# Mutating a nanobody against 8-oxo-dGTP diphosphatase

Target, 8-oxo-dGTP diphosphatase from Alphaproteobacteria: MKNIIVAAGVLINENGDLLITERPPGKNMSGFWEFPGGKLEGSETPELALVRELKEELEIIVLTTYLKPLTFITHEYPQFNLLMLVYILRKWEGNPVSAEKQKLAWVSKERLQEYDMLPADKPIISILTTQNFNPKY

Starting nanobody, numbered sequentially along the chain: QVQLVESGGGLVQAGGSLRLSCVVSGSYGTIIYYGWYRQAPGKQRELVAAISDDGSTNYVDSVKGRFTISKDNAKKTVYLQMNSLKPEDTADYFCNLVWIERRIRDVWGQGTQVTVSS

All structures and effects on binding are plausible estimates from structure prediction, not measurements.

## I51T+V107I

Q: The binder's Ile51 in CDR2 grazes target Gln79, and Val107 in CDR3 rests against target Asn28. What does I51T+V107I do?

A: It brings a large predicted loss, with no reliable binding pose. Such modest contacts hardly explain this, though polar threonine might disturb the nanobody's own packing.

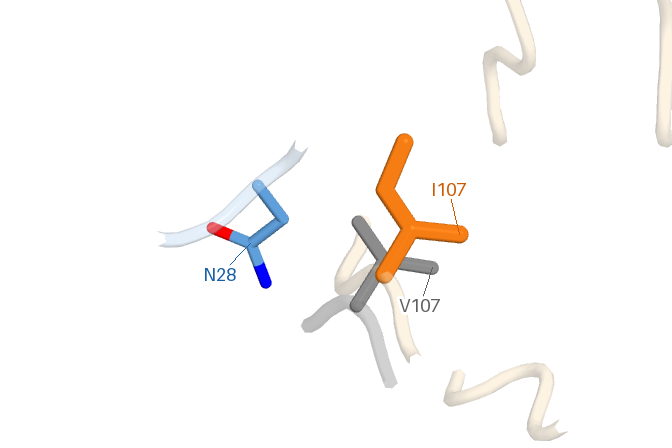
V107I beside Asn28, with the old side chain gray, the new one orange and target residues blue. The close-ups each come from a single predicted structure, whose polar contacts are dashed; a bond that most other predictions lack is treated as absent in the text.

## Y33L+R103L+V107T

Q: Tyr33 in CDR1 lies against target Pro78, Gln79 and Phe80. Arg103 in CDR3 touches target Val6, hydrogen-bonds to the Phe35 backbone and forms a salt bridge with Asp121. What if both become leucine, and Val107, by target Asn28, becomes threonine?

A: The mutant is a far poorer predicted binder and cannot be placed with confidence. Leucine offers neither tyrosine's broad ring nor arginine's charge and hydrogen bonds, and either absence could matter.

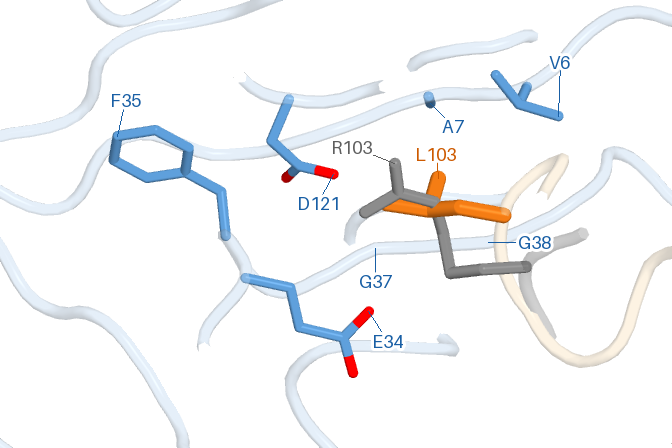
R103L among target residues including Val6, Phe35 and Asp121.

## A50S+S56D+R102H

Q: In CDR2, Ala50 touches target Gln79 and Ser56 makes a backbone hydrogen bond to it. Arg102 in CDR3 pairs backbones with target Lys39 and forms salt bridges with Glu53, Glu56 and Glu100, close to the target's like-charged Arg52. How does A50S+S56D+R102H fare?

A: It is predicted to bind more tightly and becomes the parent sequence. Ser50 adds hydrogen bonds to Gln79 and Asp56 keeps the backbone bond, while binder Ser52 trades its hydrogen bond there for packing. His102 retains the Lys39 pairing and hydrogen-bonds to Glu53 and Glu100. The new Gln79 bonds and less repulsion from Arg52 may both help.

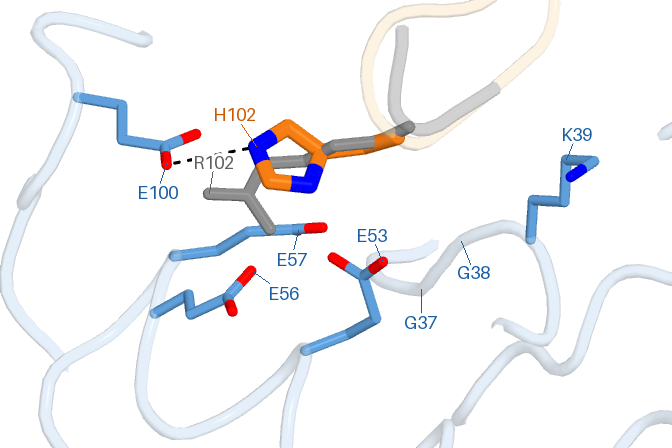
R102H with target Lys39, Glu53, Glu56, Glu57 and Glu100.

## Y33N+N58H+I104H

Q: Asn58 in CDR2 hydrogen-bonds to the backbone of target Pro78, and Ile104 in CDR3 sits against target Ile4, Tyr77 and Phe80. What if both become histidine and Tyr33, also on Phe80, becomes asparagine?

A: Predicted binding falls sharply, and no dependable pose emerges. Two polar replacements probably suit this largely hydrophobic patch poorly.

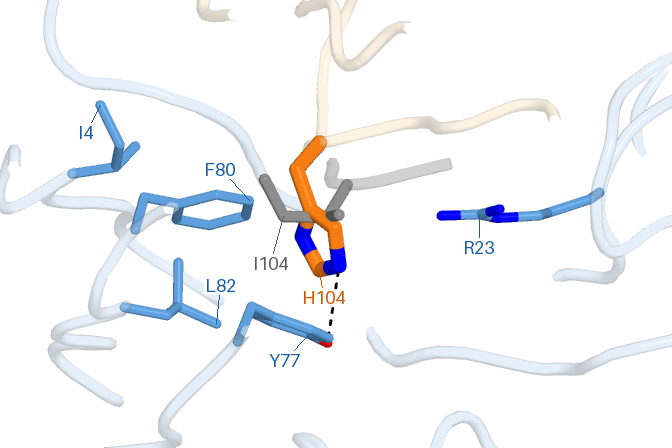
I104H near target Ile4, Tyr77, Phe80 and Leu82.

## Y33F+I51L

Q: Y33F removes the hydroxyl from the ring lying on target Pro78, Gln79 and Phe80, and I51L reshapes a residue that skims Gln79. What follows?

A: A large predicted loss follows. Phe33 misses Pro78, Leu51 has no lasting contact, and binder Ser50, Ser52 and Asp56 each lose an interaction with Gln79. New salt bridges to target Lys2 and Arg23 apparently cannot make up for the loosened hold on this loop.

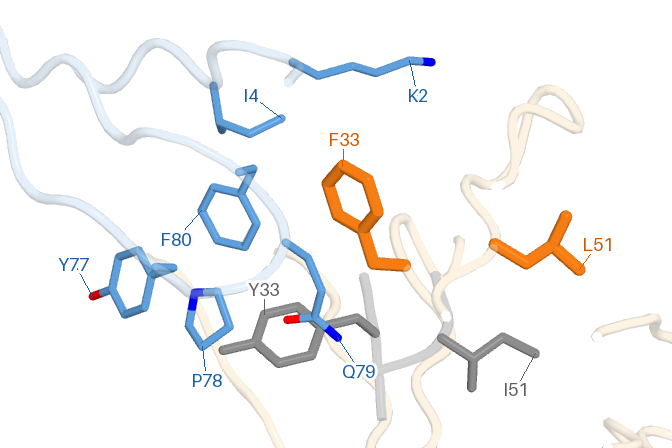
Y33F+I51L with target Tyr77, Pro78, Gln79 and Phe80.

## Y33Q+H102Q

Q: Can glutamine replace both Tyr33, on the target's Pro78 to Phe80 loop, and His102, bonded to target Lys39, Glu53 and Glu100?

A: The mutant is predicted to bind much more weakly. Gln33 still touches the loop and adds a hydrogen bond to the Gln79 backbone. Gln102 keeps Lys39 and Glu100 and reaches Arg23, but leaves Glu53 and Glu56. Flexible amides may fill these sites less well than rings.

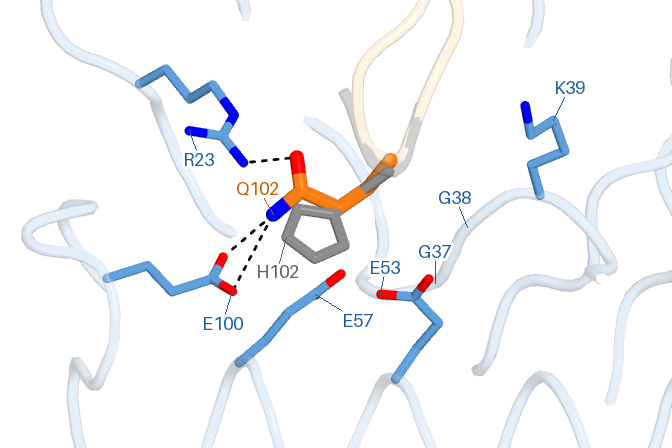
H102Q with target Arg23, Lys39, Glu53 and Glu100.

## Y33H+N58S+V98P

Q: Tyr33 covers the target's Pro78 to Phe80 loop, Asn58 bonds to Pro78, and Val98 in CDR3 brushes Phe80. What comes of Y33H+N58S+V98P?

A: The result is a much poorer predicted binder with an uncertain pose. The smaller residues at 33 and 58 may fall short of the loop, and proline could distort the base of CDR3.

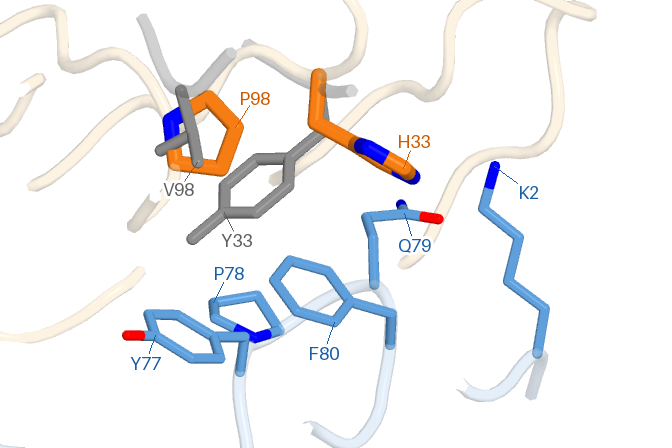
Y33H and V98P laid onto the parent sequence's pose, near target Pro78, Gln79 and Phe80.

## H102R+I104R

Q: His102 faces the target's glutamate cluster, while Ile104 meets target Ile4, Tyr77 and Phe80. What happens with arginine at both?

A: The predicted loss is large. Arg102 regains its salt bridges but also its proximity to target Arg52. Arg104 keeps Tyr77 and Phe80 and loses Ile4. A charge in that hydrophobic patch is probably costly, although the two effects cannot be separated.

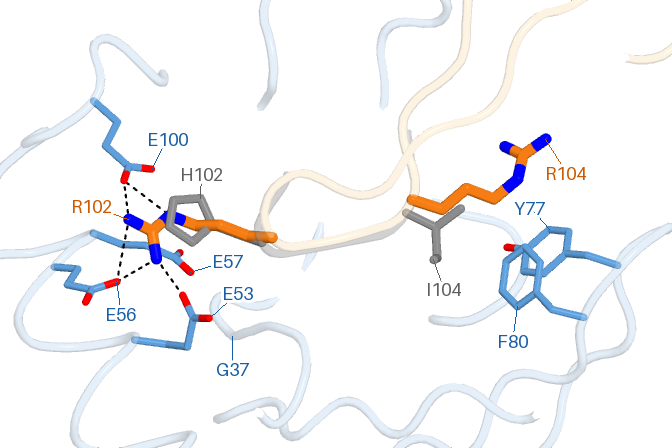
H102R+I104R with target Glu53, Glu56, Glu57, Tyr77, Phe80 and Glu100.

## S52T+D56M

Q: The binder's Ser52 leans on target Gln79, and Asp56 makes a backbone hydrogen bond to it. How does S52T+D56M compare?

A: It is predicted to bind more weakly. Thr52 keeps the contact, but Met56 only grazes Gln79, and Ser50 also loses its backbone bond. The bulkier side chains may disturb the close fit these hydrogen bonds need.

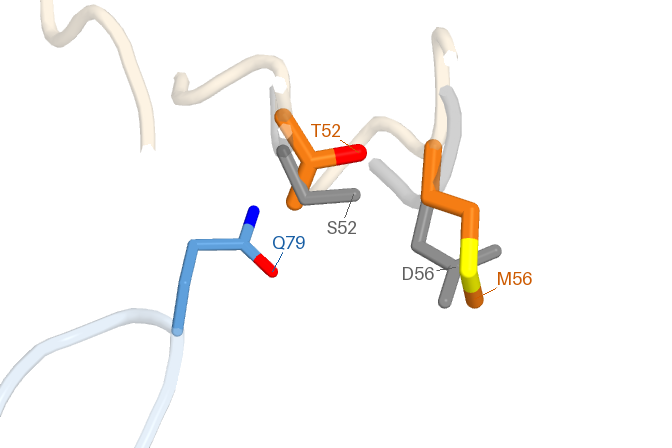
S52T+D56M around target Gln79.

## T57E+E101I

Q: Thr57 in CDR2 lightly touches target Gln79, and Glu101 in CDR3 has no persistent contact in the parent sequence. What is the effect of T57E+E101I?

A: Predicted binding drops steeply. Glu57 has no stable partner, Ile101 just reaches target Arg23, and binder Asp54 gains a salt bridge to target Lys2. These contacts leave the loss unexplained.

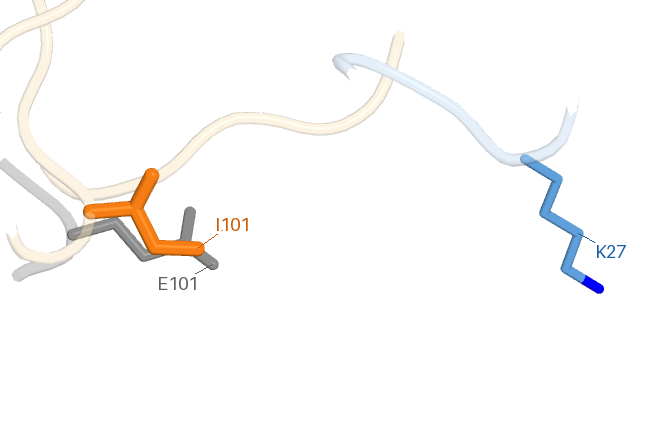
E101I with target Lys27.

## S27Y+R103G

Q: Ser27 in CDR1 makes no regular target contact, while Arg103 lies against target Glu34 and Gly37 and bonds to Phe35 and Asp121. What about S27Y+R103G?

A: This is a far poorer predicted binder, with no trustworthy pose. Glycine removes all of arginine's side-chain interactions and may loosen CDR3, though Tyr27 could contribute too.

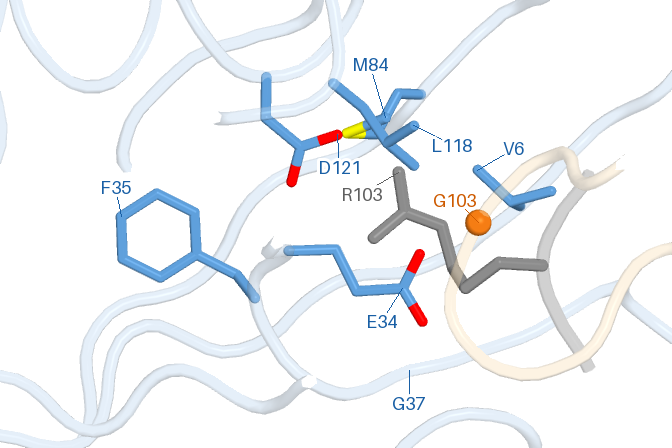
R103G among target residues including Glu34, Phe35, Gly37 and Asp121.

## S50A+N58E+H102R

Q: Ser50 hydrogen-bonds to target Gln79, Asn58 to Pro78, and His102 to Glu53 and Glu100. What if positions 50 and 102 revert to alanine and arginine, alongside N58E?

A: A large predicted loss results. Ala50 hardly meets the loop, Glu58 bonds to Gln79 instead of Pro78, and Asp56 loses its backbone bond. Arg102 forms salt bridges with the glutamates, again near target Arg52, but these seem unable to offset the disrupted CDR2 network.

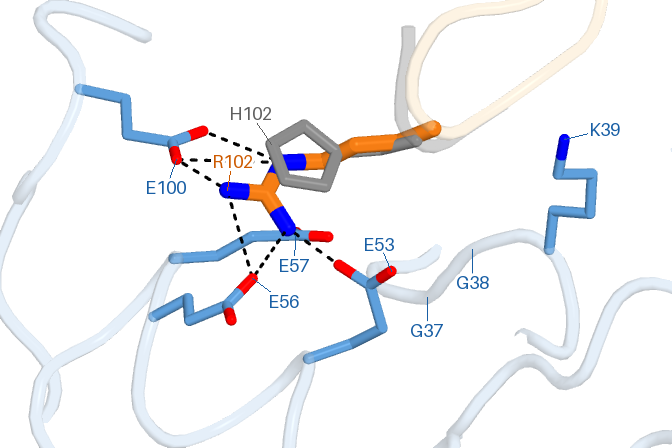
H102R with target Lys39, Glu53, Glu56, Glu57 and Glu100.

## T30E+I100V

Q: Thr30 in CDR1 has no lasting target contact, and Ile100 in CDR3 rests on target Lys39. What does T30E+I100V do?

A: It gives a predicted gain and becomes the parent sequence. Val100 preserves the packing, and Glu30 comes just within reach of Lys39. Attraction between their opposite charges is a plausible reason, though neither mutation is tested alone.

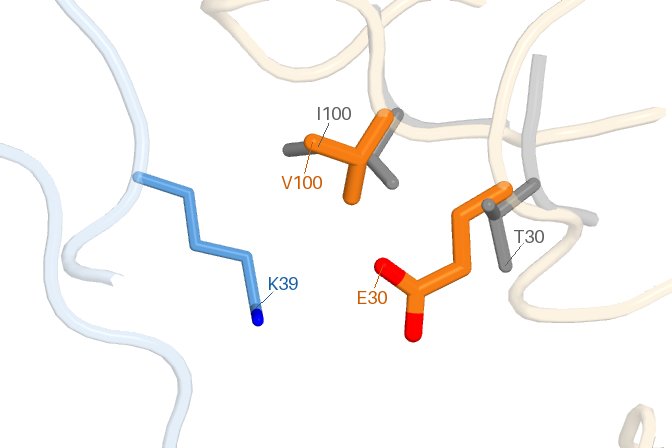
T30E+I100V beside target Lys39.

## Y33S+H102N

Q: Tyr33 spans target Pro78, Gln79 and Phe80, and His102 bonds to target Lys39, Glu53 and Glu100. How do the smaller serine and asparagine fare?

A: The mutant is predicted to bind far more weakly. Ser33 touches only Gln79, whereas Asn102 keeps the Lys39 pairing and hydrogen-bonds to Glu57 and Glu100. Lost packing at position 33 looks the likelier cause.

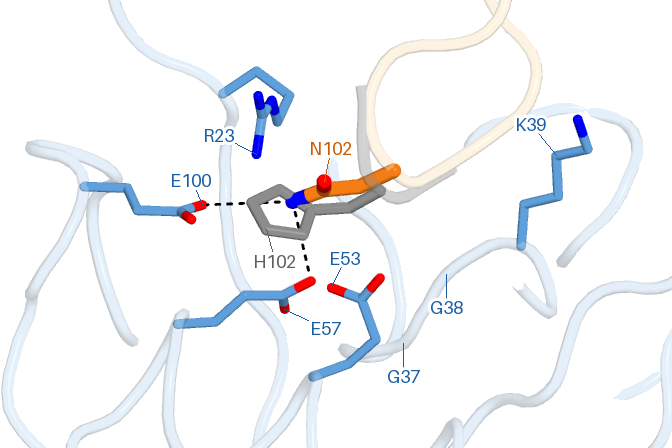
H102N with target Lys39, Glu53, Glu57 and Glu100.

## Y33W+I104V

Q: Tyr33 and Ile104 both touch target Phe80, with Ile104 also meeting Ile4. What if the first grows to tryptophan and the second shrinks to valine?

A: Predicted binding is much weaker, and the pose is unresolved. Both remain hydrophobic, so shape may matter: tryptophan could crowd the loop, or valine leave a gap.

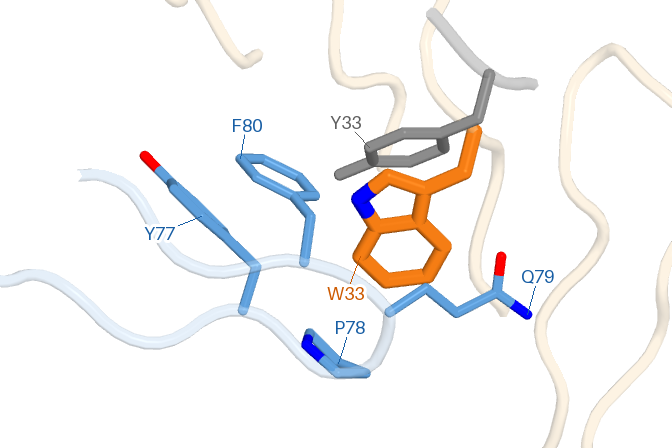
Y33W with target Tyr77, Pro78, Gln79 and Phe80.

## S52K+R105L

Q: Binder Ser52 touches target Gln79. Arg105 in CDR3 forms a salt bridge with target Glu34 while lying against like-charged Arg23. What comes of S52K+R105L?

A: There is a large predicted loss and no convincing pose. Leucine would remove the repulsion but also the salt bridge, and lysine may be too long for the space beside Gln79.

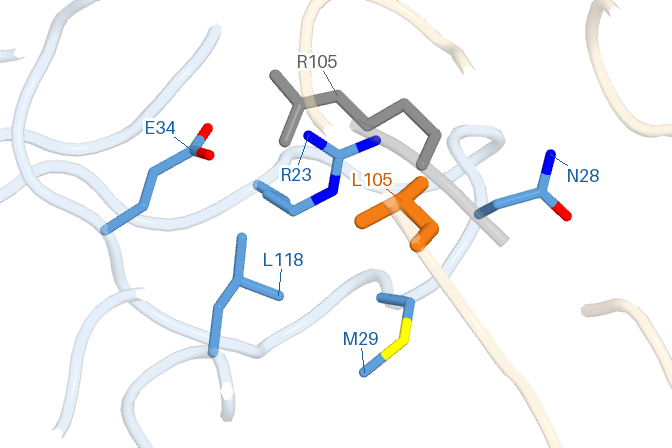
R105L near target Arg23, Met29, Glu34 and Leu118.

## I32L+W99Y

Q: Ile32 in CDR1 sits on target Ile4 and Phe80, while Trp99 in CDR3 has no consistent contact. How does I32L+W99Y compare?

A: It is a better predicted binder and becomes the parent sequence. Leu32 keeps both partners, and Tyr99 still makes no steady contact. Binder Tyr33 now reaches Tyr77 and Val98 settles on Phe80, while Ile104 leaves Ile4. The hydrophobic patch may be repacking more snugly, through either mutation.

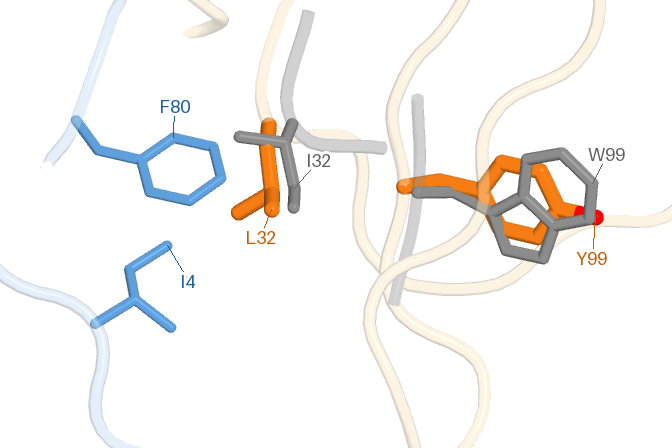
I32L+W99Y with target Ile4 and Phe80.

## L32N+S52L

Q: Leu32 contacts target Ile4 and Phe80, and binder Ser52 contacts Gln79. What happens with L32N+S52L?

A: The mutant is a far poorer predicted binder and lacks a reliable pose. Asparagine probably suits the hydrophobic patch badly, and leucine may crowd Gln79.

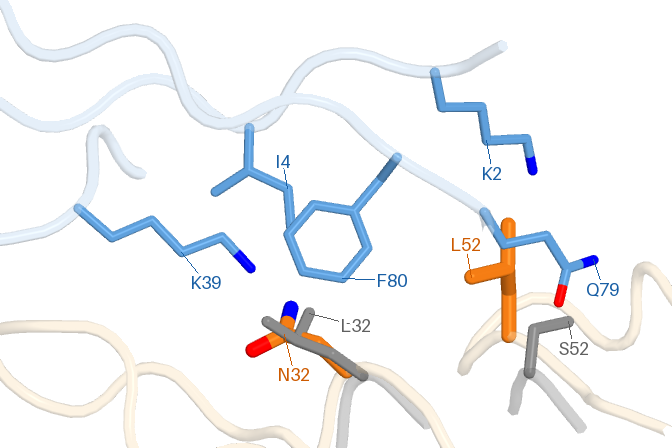
L32N+S52L with target Ile4, Gln79 and Phe80.

## The resulting design

The best design carries T30E+I32L+A50S+S56D+W99Y+I100V+R102H and is predicted to bind far more tightly than the starting nanobody. In its confidently modelled interface, Glu30 forms a salt bridge with target Lys39.

Final sequence: QVQLVESGGGLVQAGGSLRLSCVVSGSYGEILYYGWYRQAPGKQRELVASISDDGDTNYVDSVKGRFTISKDNAKKTVYLQMNSLKPEDTADYFCNLVYVEHRIRDVWGQGTQVTVSS

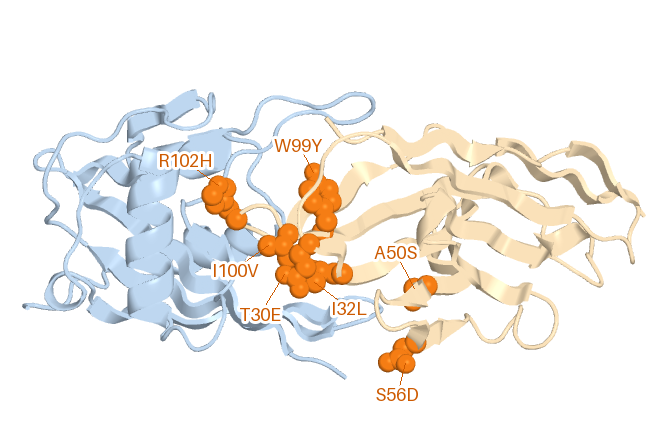
The final complex, with the target pale blue, the binder pale orange and side chains that differ from the start as orange spheres.

## What this target wants from a binder

The predictions favor well-fitted hydrophobic side chains on the target's Ile4, Tyr77, Phe80 and Leu82, supplied by binder Leu32, Tyr33, Val98 and Ile104. Every mutant that replaces Tyr33 is a much poorer predicted binder, even with another aromatic. Around target Pro78 and Gln79, they favor small polar residues: Ser50, Ser52, Asp56 and Asn58.

At the target's charged surface, the favored arrangement puts binder Glu30 and Val100 by Lys39, with His102 pairing with that lysine's backbone and hydrogen-bonding to Glu53 and Glu100. Binder Arg103 reaches Asp121 and the Phe35 backbone, and Arg105 pairs with Glu34.

The predictions discourage polar or charged residues in the hydrophobic patch, extra bulk beside Gln79, and removal of either arginine. Extra salt bridges do not guarantee a predicted gain. Because every mutant combines mutations, each single-position preference remains an inference.